# Reading a nanobody interface, swap by swap

The target, an archaeal ribosomal protein of the eL8/eL30/eS12/Gadd45 family: MEAKTETVAKIKKLIEDEKIVLGTNVTLKELKKGNLSKVYLSSNVPASVKEDIEHYAKIADVEVVVTQLTNEDFGVICKKSFLISVSGQKK

The starting nanobody: QVQLVESGGGLVQAGASLRLSCAASGSVSNDVYSAFGWYRQAPGKQRELVAAIGAGSGDTNYADSVKGRFTISRDRAKNMVYLQMNSLKPEDTAVYYCNFRSFATGEKINSWGQGTQVTVSS

The two are predicted to dock like this:
């Protein structure tokens, strides 16, 4: 699966600017608080997780982007040694 | 391109230890957008992450099933990655793969070794 260069560059900038939250639980928490402007999902995000995120994102009027990056790719791009299926862009 | 060669697998009894080695060669980068991982795949199961180590940061992460028993480490000078596996259990039986991923450049690198078999008998 080929990673999109534009998406990778965008996420790297968010990390550098400290405008990203990482992980499903943290992202759901911030989404429910209204603190996010966008949510990114890995290509292999579990269906149940995707449904939860989409539900709360619709309530919060927040865009959800399903990327072509796997949770493994996200982990590396975010400079973490763990897998990341969900990340959120802070307002 | 990066080439990875695993070694150190074998047949051991439950409770034993093994150390896996992964020799990396080629365009290995040691930046914060790169990481090595050990994965395993048992027959009929999906390949799963066991342990990972950041190529620049050195930060580690482990699957819950191996925490406290397995240790990933790296020798940057020799381009070697190790997995020390202690207190082995029959459920650790799998083919173990070394992996390198990098997003340091515009091109994604995702390299895998051929794997080394670990069999743990009860």
């Amino acid at each position: 699966m080929e990673a999109k260069t534009e998406t990778v560059a965008k996420i790297k900038k968010l990390i550098e600017d400290e405008k990203i939250v990482l992980g499903t639980n943290v992202t759901l928490k911030e989404l429910k608080k209204g603190n996010l402007s966008k949510v990114y999902l890995s290509s292999n995000v579990p269906a149940s997780v995707k449904e939860d995120i989409e539900h709360y994102a619709k309530i919060a009027d927040v865009e959800v982007v399903v990327t072509q990056l796997t949770n493994e790719d996200f982990g590396v791009i975010c400079k973490k040694s763990f897998l990341i299926s969900v990340s959120g862009q802070k307002k | 391109q990066v080439q990875l060669v695993e070694s150190g697998g074998g047949l051991v009894q439950a409770g034993a230890s093994l150390r896996l080695s992964c020799a990396a060669s080629g365009s290995v980068s040691n930046d914060v957008y790169s990481a090595f991982g050990w994965y395993r795949q048992a027959p009929g199961k999906q390949r799963e992450l066991v342990a990972a180590i950041g190529a620049g940061s050195g930060d580690t992460n482990y699957a819950d099933s191996v925490k406290g028993r397995f240790t990933i480490s790296r020798d940057r000078a020799k381009n070697m990655v190790y997995l020390q596996m202690n207190s082995l259990k029959p459920e650790d039986t799998a083919v173990y793969y070394c992996n390198f991923r990098s997003f340091a450049t515009g091109e994604k690198i995702n390299s895998w070794g051929q794997g080394t078999q670990v069999t743990v008998s009860s």

The site combines target helix residues, including V8, K12, E72, D73, V76 and I77, with a loop running through K79, K80 and S81. Numbering is sequential along each chain, without an antibody scheme.

All structures and outcomes here are computed predictions, and none has been confirmed by experiment. Every swap is in the nanobody, and each mutant is compared with the parent sequence, the best design so far.

## Mutant 1

Problem: CDR1's S34 grazes target V76. CDR3's F103 packs against target V8, D73, V76 and I77, and its backbone hydrogen-bonds to K12. What do S34R and F103L do?

Solution: The predicted loss is large, and no reliable pose emerges. Crowding by arginine or loss of the ring could be responsible.

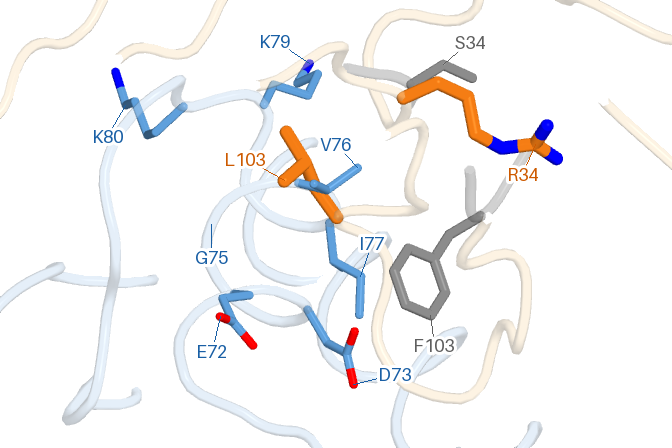
F103L and S34R overlaid on the parent's pose near target D73, V76 and I77, with old side chains gray, new ones orange and target residues blue. Throughout, dashed lines are the polar contacts of just the one model drawn; the text goes by what most predictions agree on, which may be fewer bonds.

## Mutant 2

Problem: CDR2's N61 rests on target S81 and F82, and F103 on the helices. How do N61L and F103V fare?

Solution: They score far below the parent, with no dependable placement. Valine may be too short to span F103's patch, though N61L could also contribute.

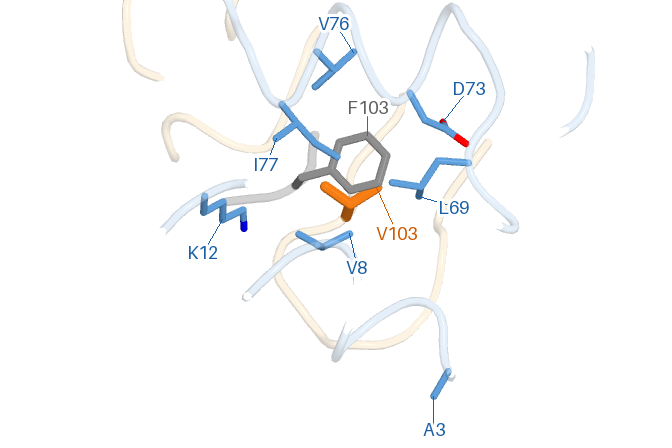
F103V near target V8, V76 and I77.

## Mutant 3

Problem: CDR1's V28 has no lasting target contact, and CDR3's G106 brushes target T5. What follows from V28I and G106D?

Solution: The pair is predicted to be neutral, so the parent stays. Neither new residue holds a contact, which probably explains it.

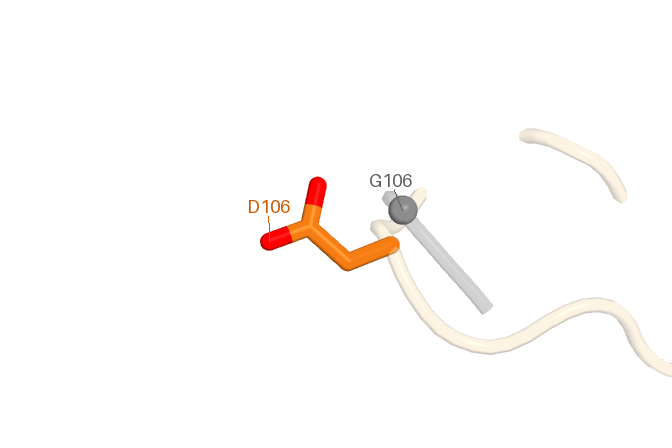
G106D, with no target residue close enough to show.

## Mutant 4

Problem: CDR1's Y33 lies against target K12, I77 and K79. CDR3's R101 packs on target E72 and V76 and forms salt bridges with E72 and D73. What about Y33K and R101Y?

Solution: The mutant is predicted to bind far more weakly, and its pose is uncertain. Plausibly, lysine is repelled by the target lysines, while tyrosine cannot replace arginine's charge.

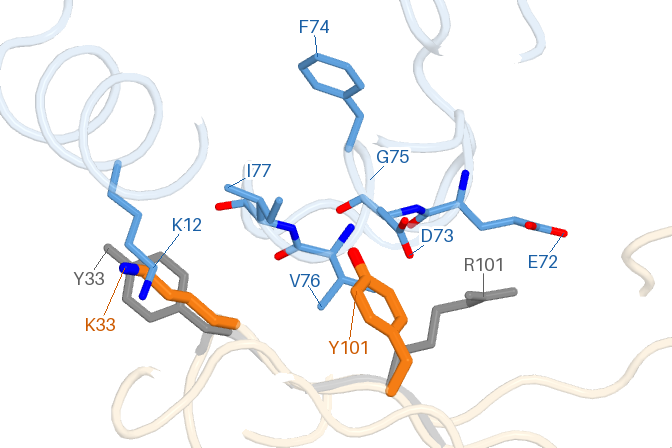
R101Y and Y33K on the parent's pose, near target K12, E72 and D73.

## Mutant 5

Problem: CDR3's K108 forms a salt bridge with target D73, while N110 has no stable contact. How do K108R and N110D compare?

Solution: They are computed to be strongly unfavorable, leaving no trustworthy pose. Arginine keeps the charge, so the contacts offer no clear explanation.

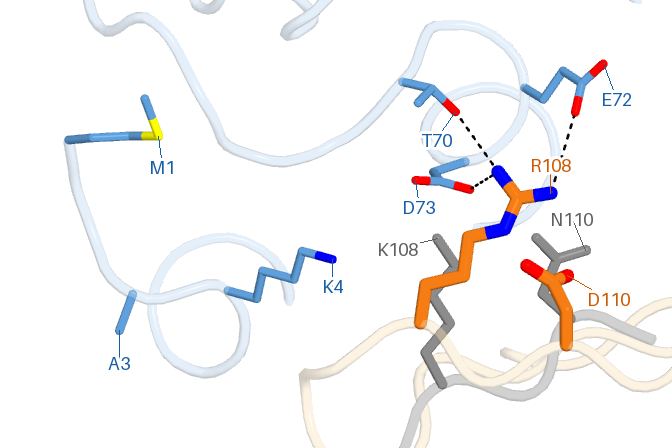
K108R and N110D near target K4, E72 and D73.

## Mutant 6

Problem: Y33 touches target K12, I77 and K79, and CDR2's T60 makes a backbone hydrogen bond to target S81. What do Y33F and T60P do?

Solution: The mutant scores level with the parent and is not kept. Both positions retain their contacts, and nanobody D59 adds a backbone bond to S81. The tyrosine hydroxyl appears dispensable.

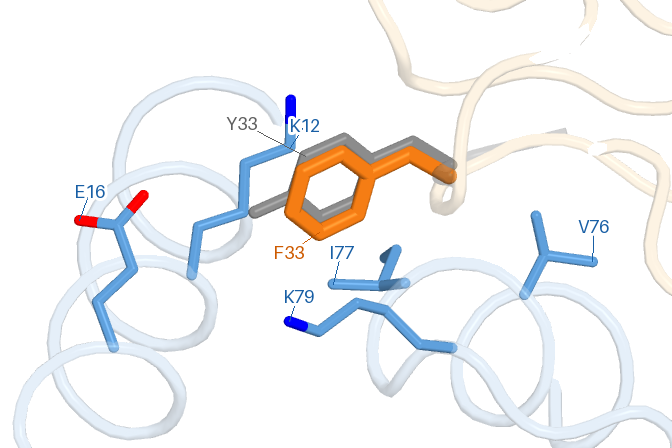
Y33F near target K12, I77 and K79.

## Mutant 7

Problem: S34 skims target V76, which F103 also packs against. What happens with S34A and F103A?

Solution: A large predicted loss follows, without a credible pose. Alanine probably leaves F103's patch uncovered, although the swaps are not separated.

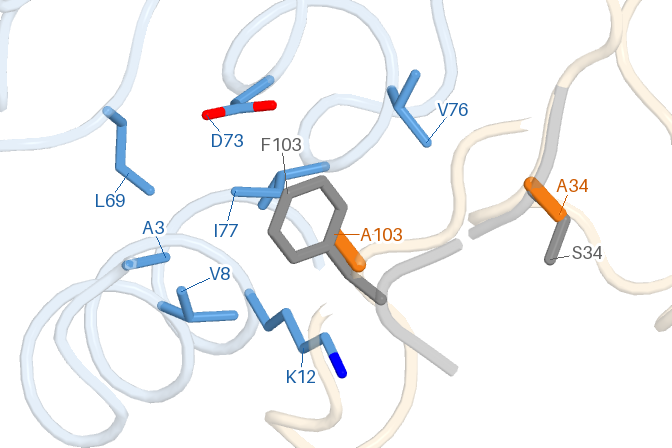
F103A and S34A on the parent's pose, near target V8, V76 and I77.

## Mutant 8

Problem: CDR2's A52 only just reaches target S81, as G106 does target T5. What comes of A52V and G106D?

Solution: The mutant is predicted to bind more tightly and becomes the parent sequence. V52 packs against S81, and D106 meets target V8 and A9 and forms a salt bridge with K12. Nanobody N61 leaves target F82. Since D106 made no lasting contact in mutant 3, its benefit may depend on V52.

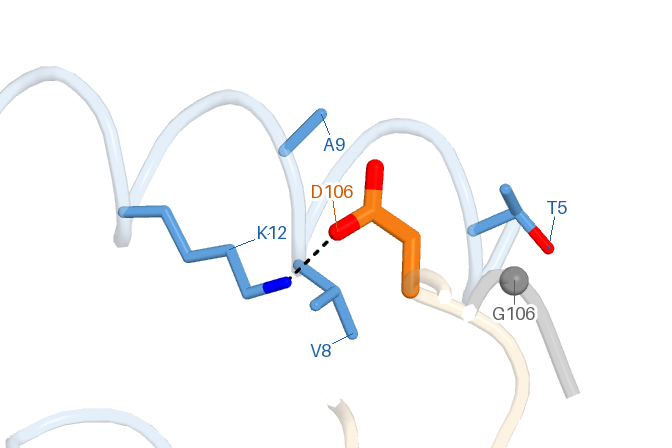
G106D near target V8, A9 and K12.

## Mutant 9

Problem: CDR2's G54 has no consistent contact, while K108 packs and pairs with target D73. How do G54L and K108V fare?

Solution: The predicted gain is large, and both swaps carry forward. L54 lies along target K79, K80 and S81, V108 grazes target T5, and nanobody A35 reaches target V76. D106 slips off V8 and A9. Leucine covering the lysines' carbon stems may outweigh the lost salt bridge, but neither swap is tested alone.

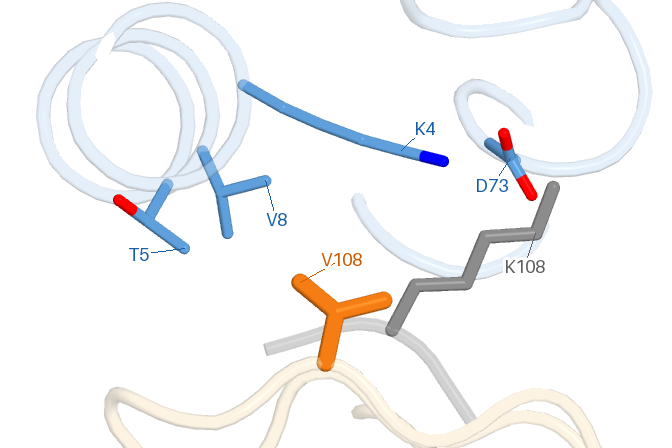
K108V near target K4, T5 and D73.

## Mutant 10

Problem: L54 packs along target K79, K80 and S81. What does L54Y do alone?

Solution: It is predicted to be strongly deleterious. Y54 packs against K79 and K80 and hydrogen-bonds to their backbone, but leaves S81. Nanobody Y33 loses K79, and T60 loses its bond to S81. The larger ring seems to dislodge neighboring contacts.

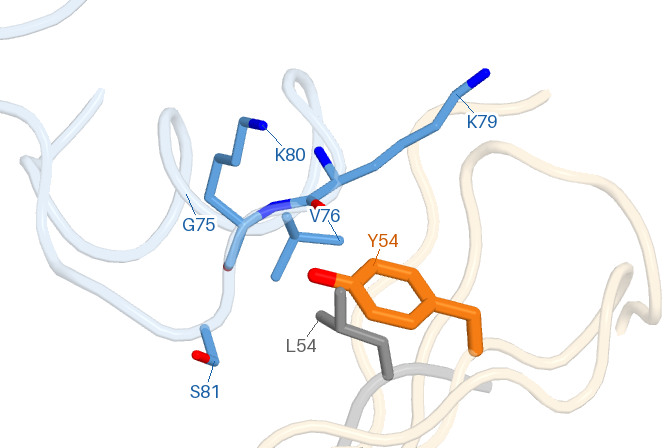
L54Y near target K79, K80 and S81.

## Mutant 11

Problem: CDR3's I109 makes no sustained target contact. What is the effect of I109Y?

Solution: It is computed to be favorable and joins the parent sequence. Y109 also stays off the target, but D106 regains target V8, A9 and the K12 salt bridge, while R101 leaves V76. The effect is probably indirect, through the shape of CDR3.

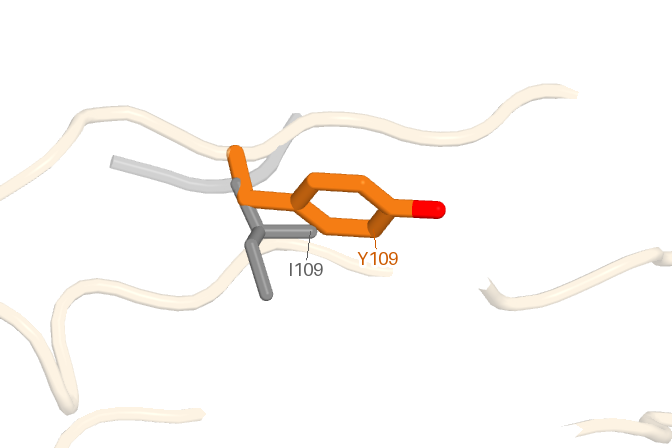
I109Y, with no target residue close enough to show.

## Mutant 12

Problem: S34 lightly touches target V76, and L54 covers target K79 to S81. What about S34G with L54Y?

Solution: The mutant scores far below the parent and finds no convincing pose. L54Y was already costly alone, and glycine apparently cannot rescue it.

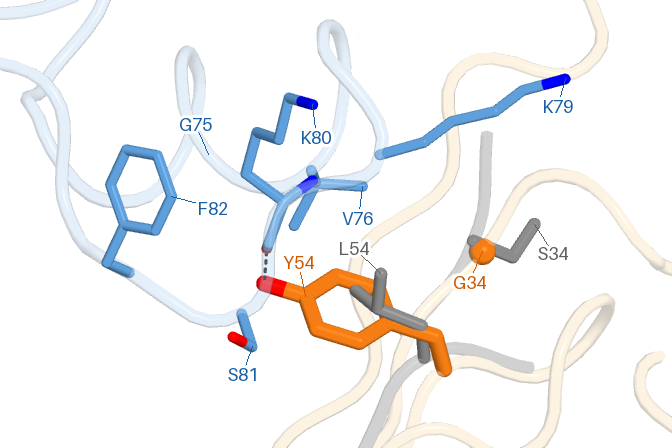
L54Y and S34G near target V76, K79 and S81.

## Mutant 13

Problem: V52 rests on target S81, and D106 engages target V8, A9 and K12. What do the reversions V52A and D106G do?

Solution: Predicted binding is much weaker. A52 hardly reaches S81, and G106 holds no contact. Target E72 also loses its hydrogen bond to framework Y39 and its salt bridge with R101, suggesting that the pair steadies the wider interface.

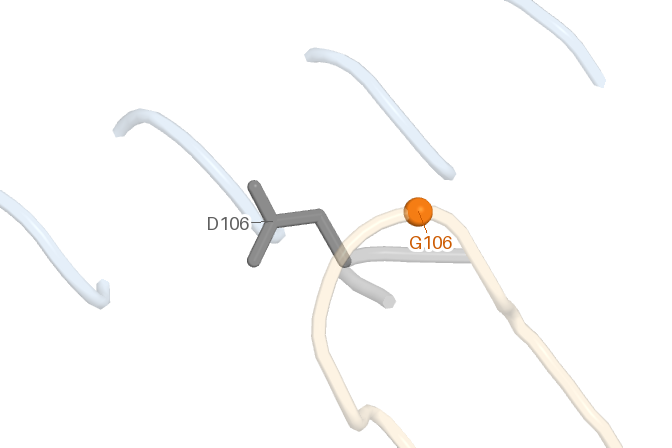
D106G, with the old binder overlaid on the new pose and no target residue close enough to show.

## Mutant 14

Problem: CDR1's V32 touches target K79, and F103 spans target V8, D73, V76 and I77. How do V32A and F103I fare?

Solution: They bring a large predicted loss. A32 keeps K79, but I103 retains only I77, and R101 loses its salt bridge with target E72. Isoleucine's poor coverage is the likelier cause.

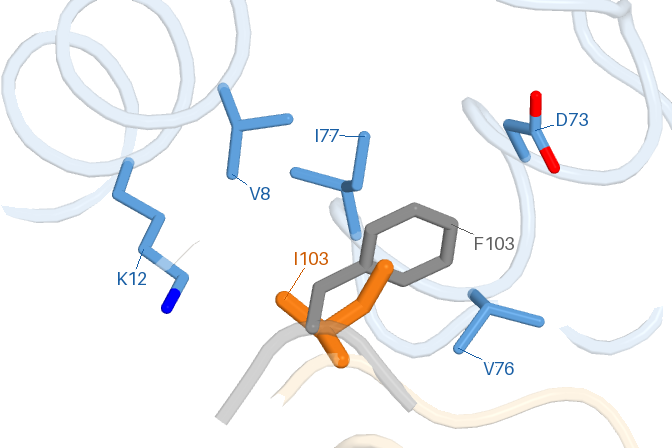
F103I near target V8, V76 and I77.

## Mutant 15

Problem: L54 covers target K79 to S81, and F103 sits against the helices. What follows from L54I and F103L?

Solution: The pair is computed to be highly unfavorable. I54 loses K79 and nanobody A35 loses target V76, yet L103 keeps all of F103's partners. Side-chain shape may matter at either position, beyond which residues touch.

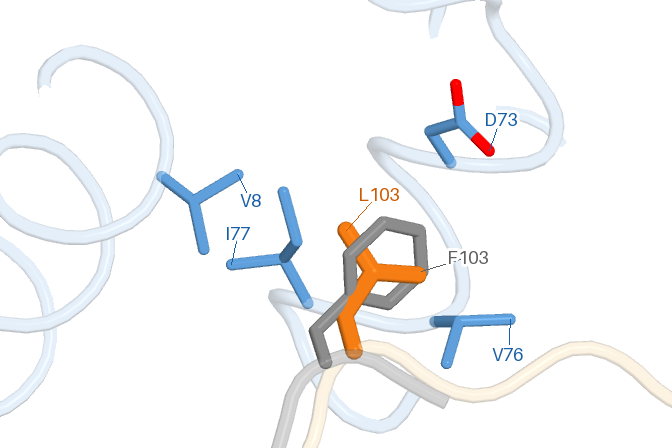
F103L near target V8, D73, V76 and I77.

## Mutant 16

Problem: Y33 and F103 both contact target K12 and I77. What happens with Y33K and F103V?

Solution: The mutant scores far below the parent. K33 merely brushes target V76, V103 loses target V8 and K12, and nanobody A104 loses its backbone bond to K12. Removing both rings probably loosens this shared patch.

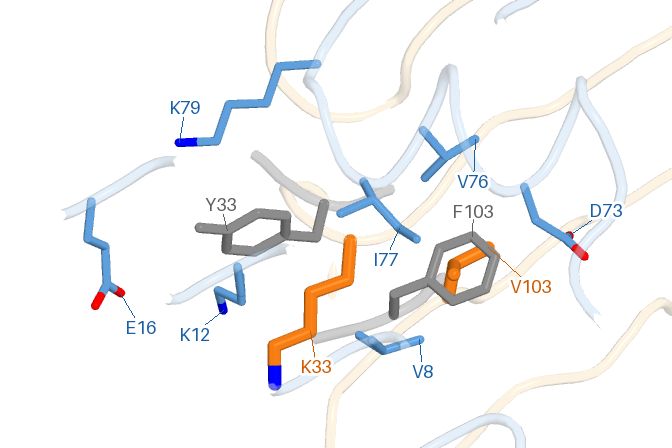
F103V and Y33K near target V8, K12 and I77.

## Mutant 17

Problem: V52 packs against target S81, and V108 now against target K4. What do V52A and V108K do?

Solution: The mutant is predicted to bind more weakly. K108 restores the salt bridge with target D73, but A52 loses S81. The charge pair apparently cannot repay the lost packing.

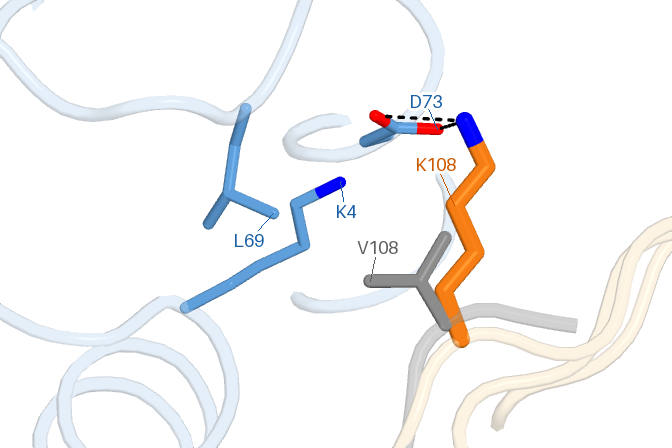
V108K near target K4 and D73.

## Mutant 18

Problem: Y33 meets target K12, I77 and K79, and F103 covers neighboring V8 and V76. How do Y33L and F103Q compare?

Solution: They are predicted to be severely deleterious, with no settled pose. Polar glutamine probably suits the greasy patch poorly, and leucine may not replace the tyrosine ring.

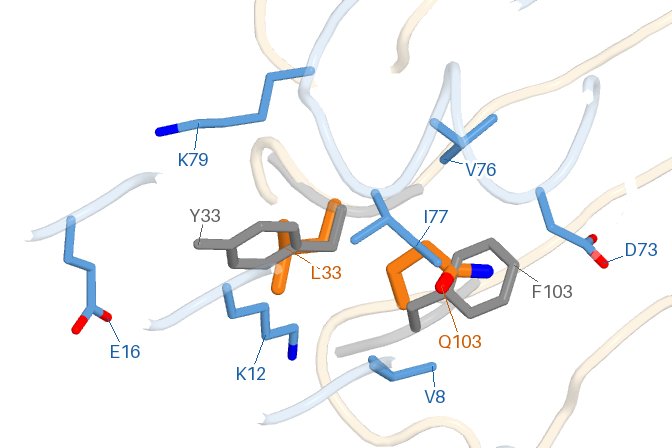
F103Q and Y33L on the parent's pose, near target V8, K12 and I77.

## The resulting design

Mutant 11 is the best overall, carrying A52V, G54L, G106D, K108V and I109Y. It is predicted to bind far more tightly than the start, with a confidently modelled interface.

Its sequence: QVQLVESGGGLVQAGASLRLSCAASGSVSNDVYSAFGWYRQAPGKQRELVAVILAGSGDTNYADSVKGRFTISRDRAKNMVYLQMNSLKPEDTAVYYCNFRSFATDEVYNSWGQGTQVTVSS

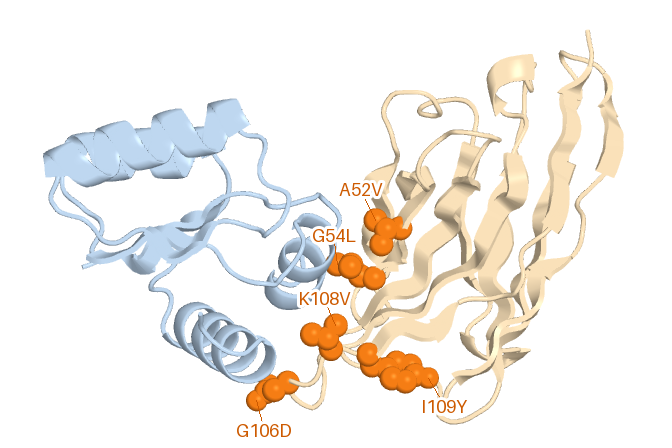
The final complex, with the target pale blue, the nanobody pale orange and changed side chains as orange spheres.

## What this target wants

On the helices, the predictions favor phenylalanine at nanobody position 103, over target V8, V76 and I77. Every mutant replacing it scores far lower, though each carries a second swap. Position 33 appears to need a ring, tyrosine or phenylalanine, against target K12, I77 and K79.

Along the target loop, they favor valine at 52 and leucine at 54, with nanobody T60 and N61 hydrogen-bonding to target S81.

Around these patches, they favor complementary charge: nanobody R101 opposite target E72 and D73, and D106 opposite target K12. The best design also has valine at 108, against target K4, and tyrosine at 109, which seems to help indirectly.

The predictions argue against tyrosine at 54 and, less directly, against smaller or polar residues at 103, lysine at 33, and giving up packing to gain a salt bridge at 108.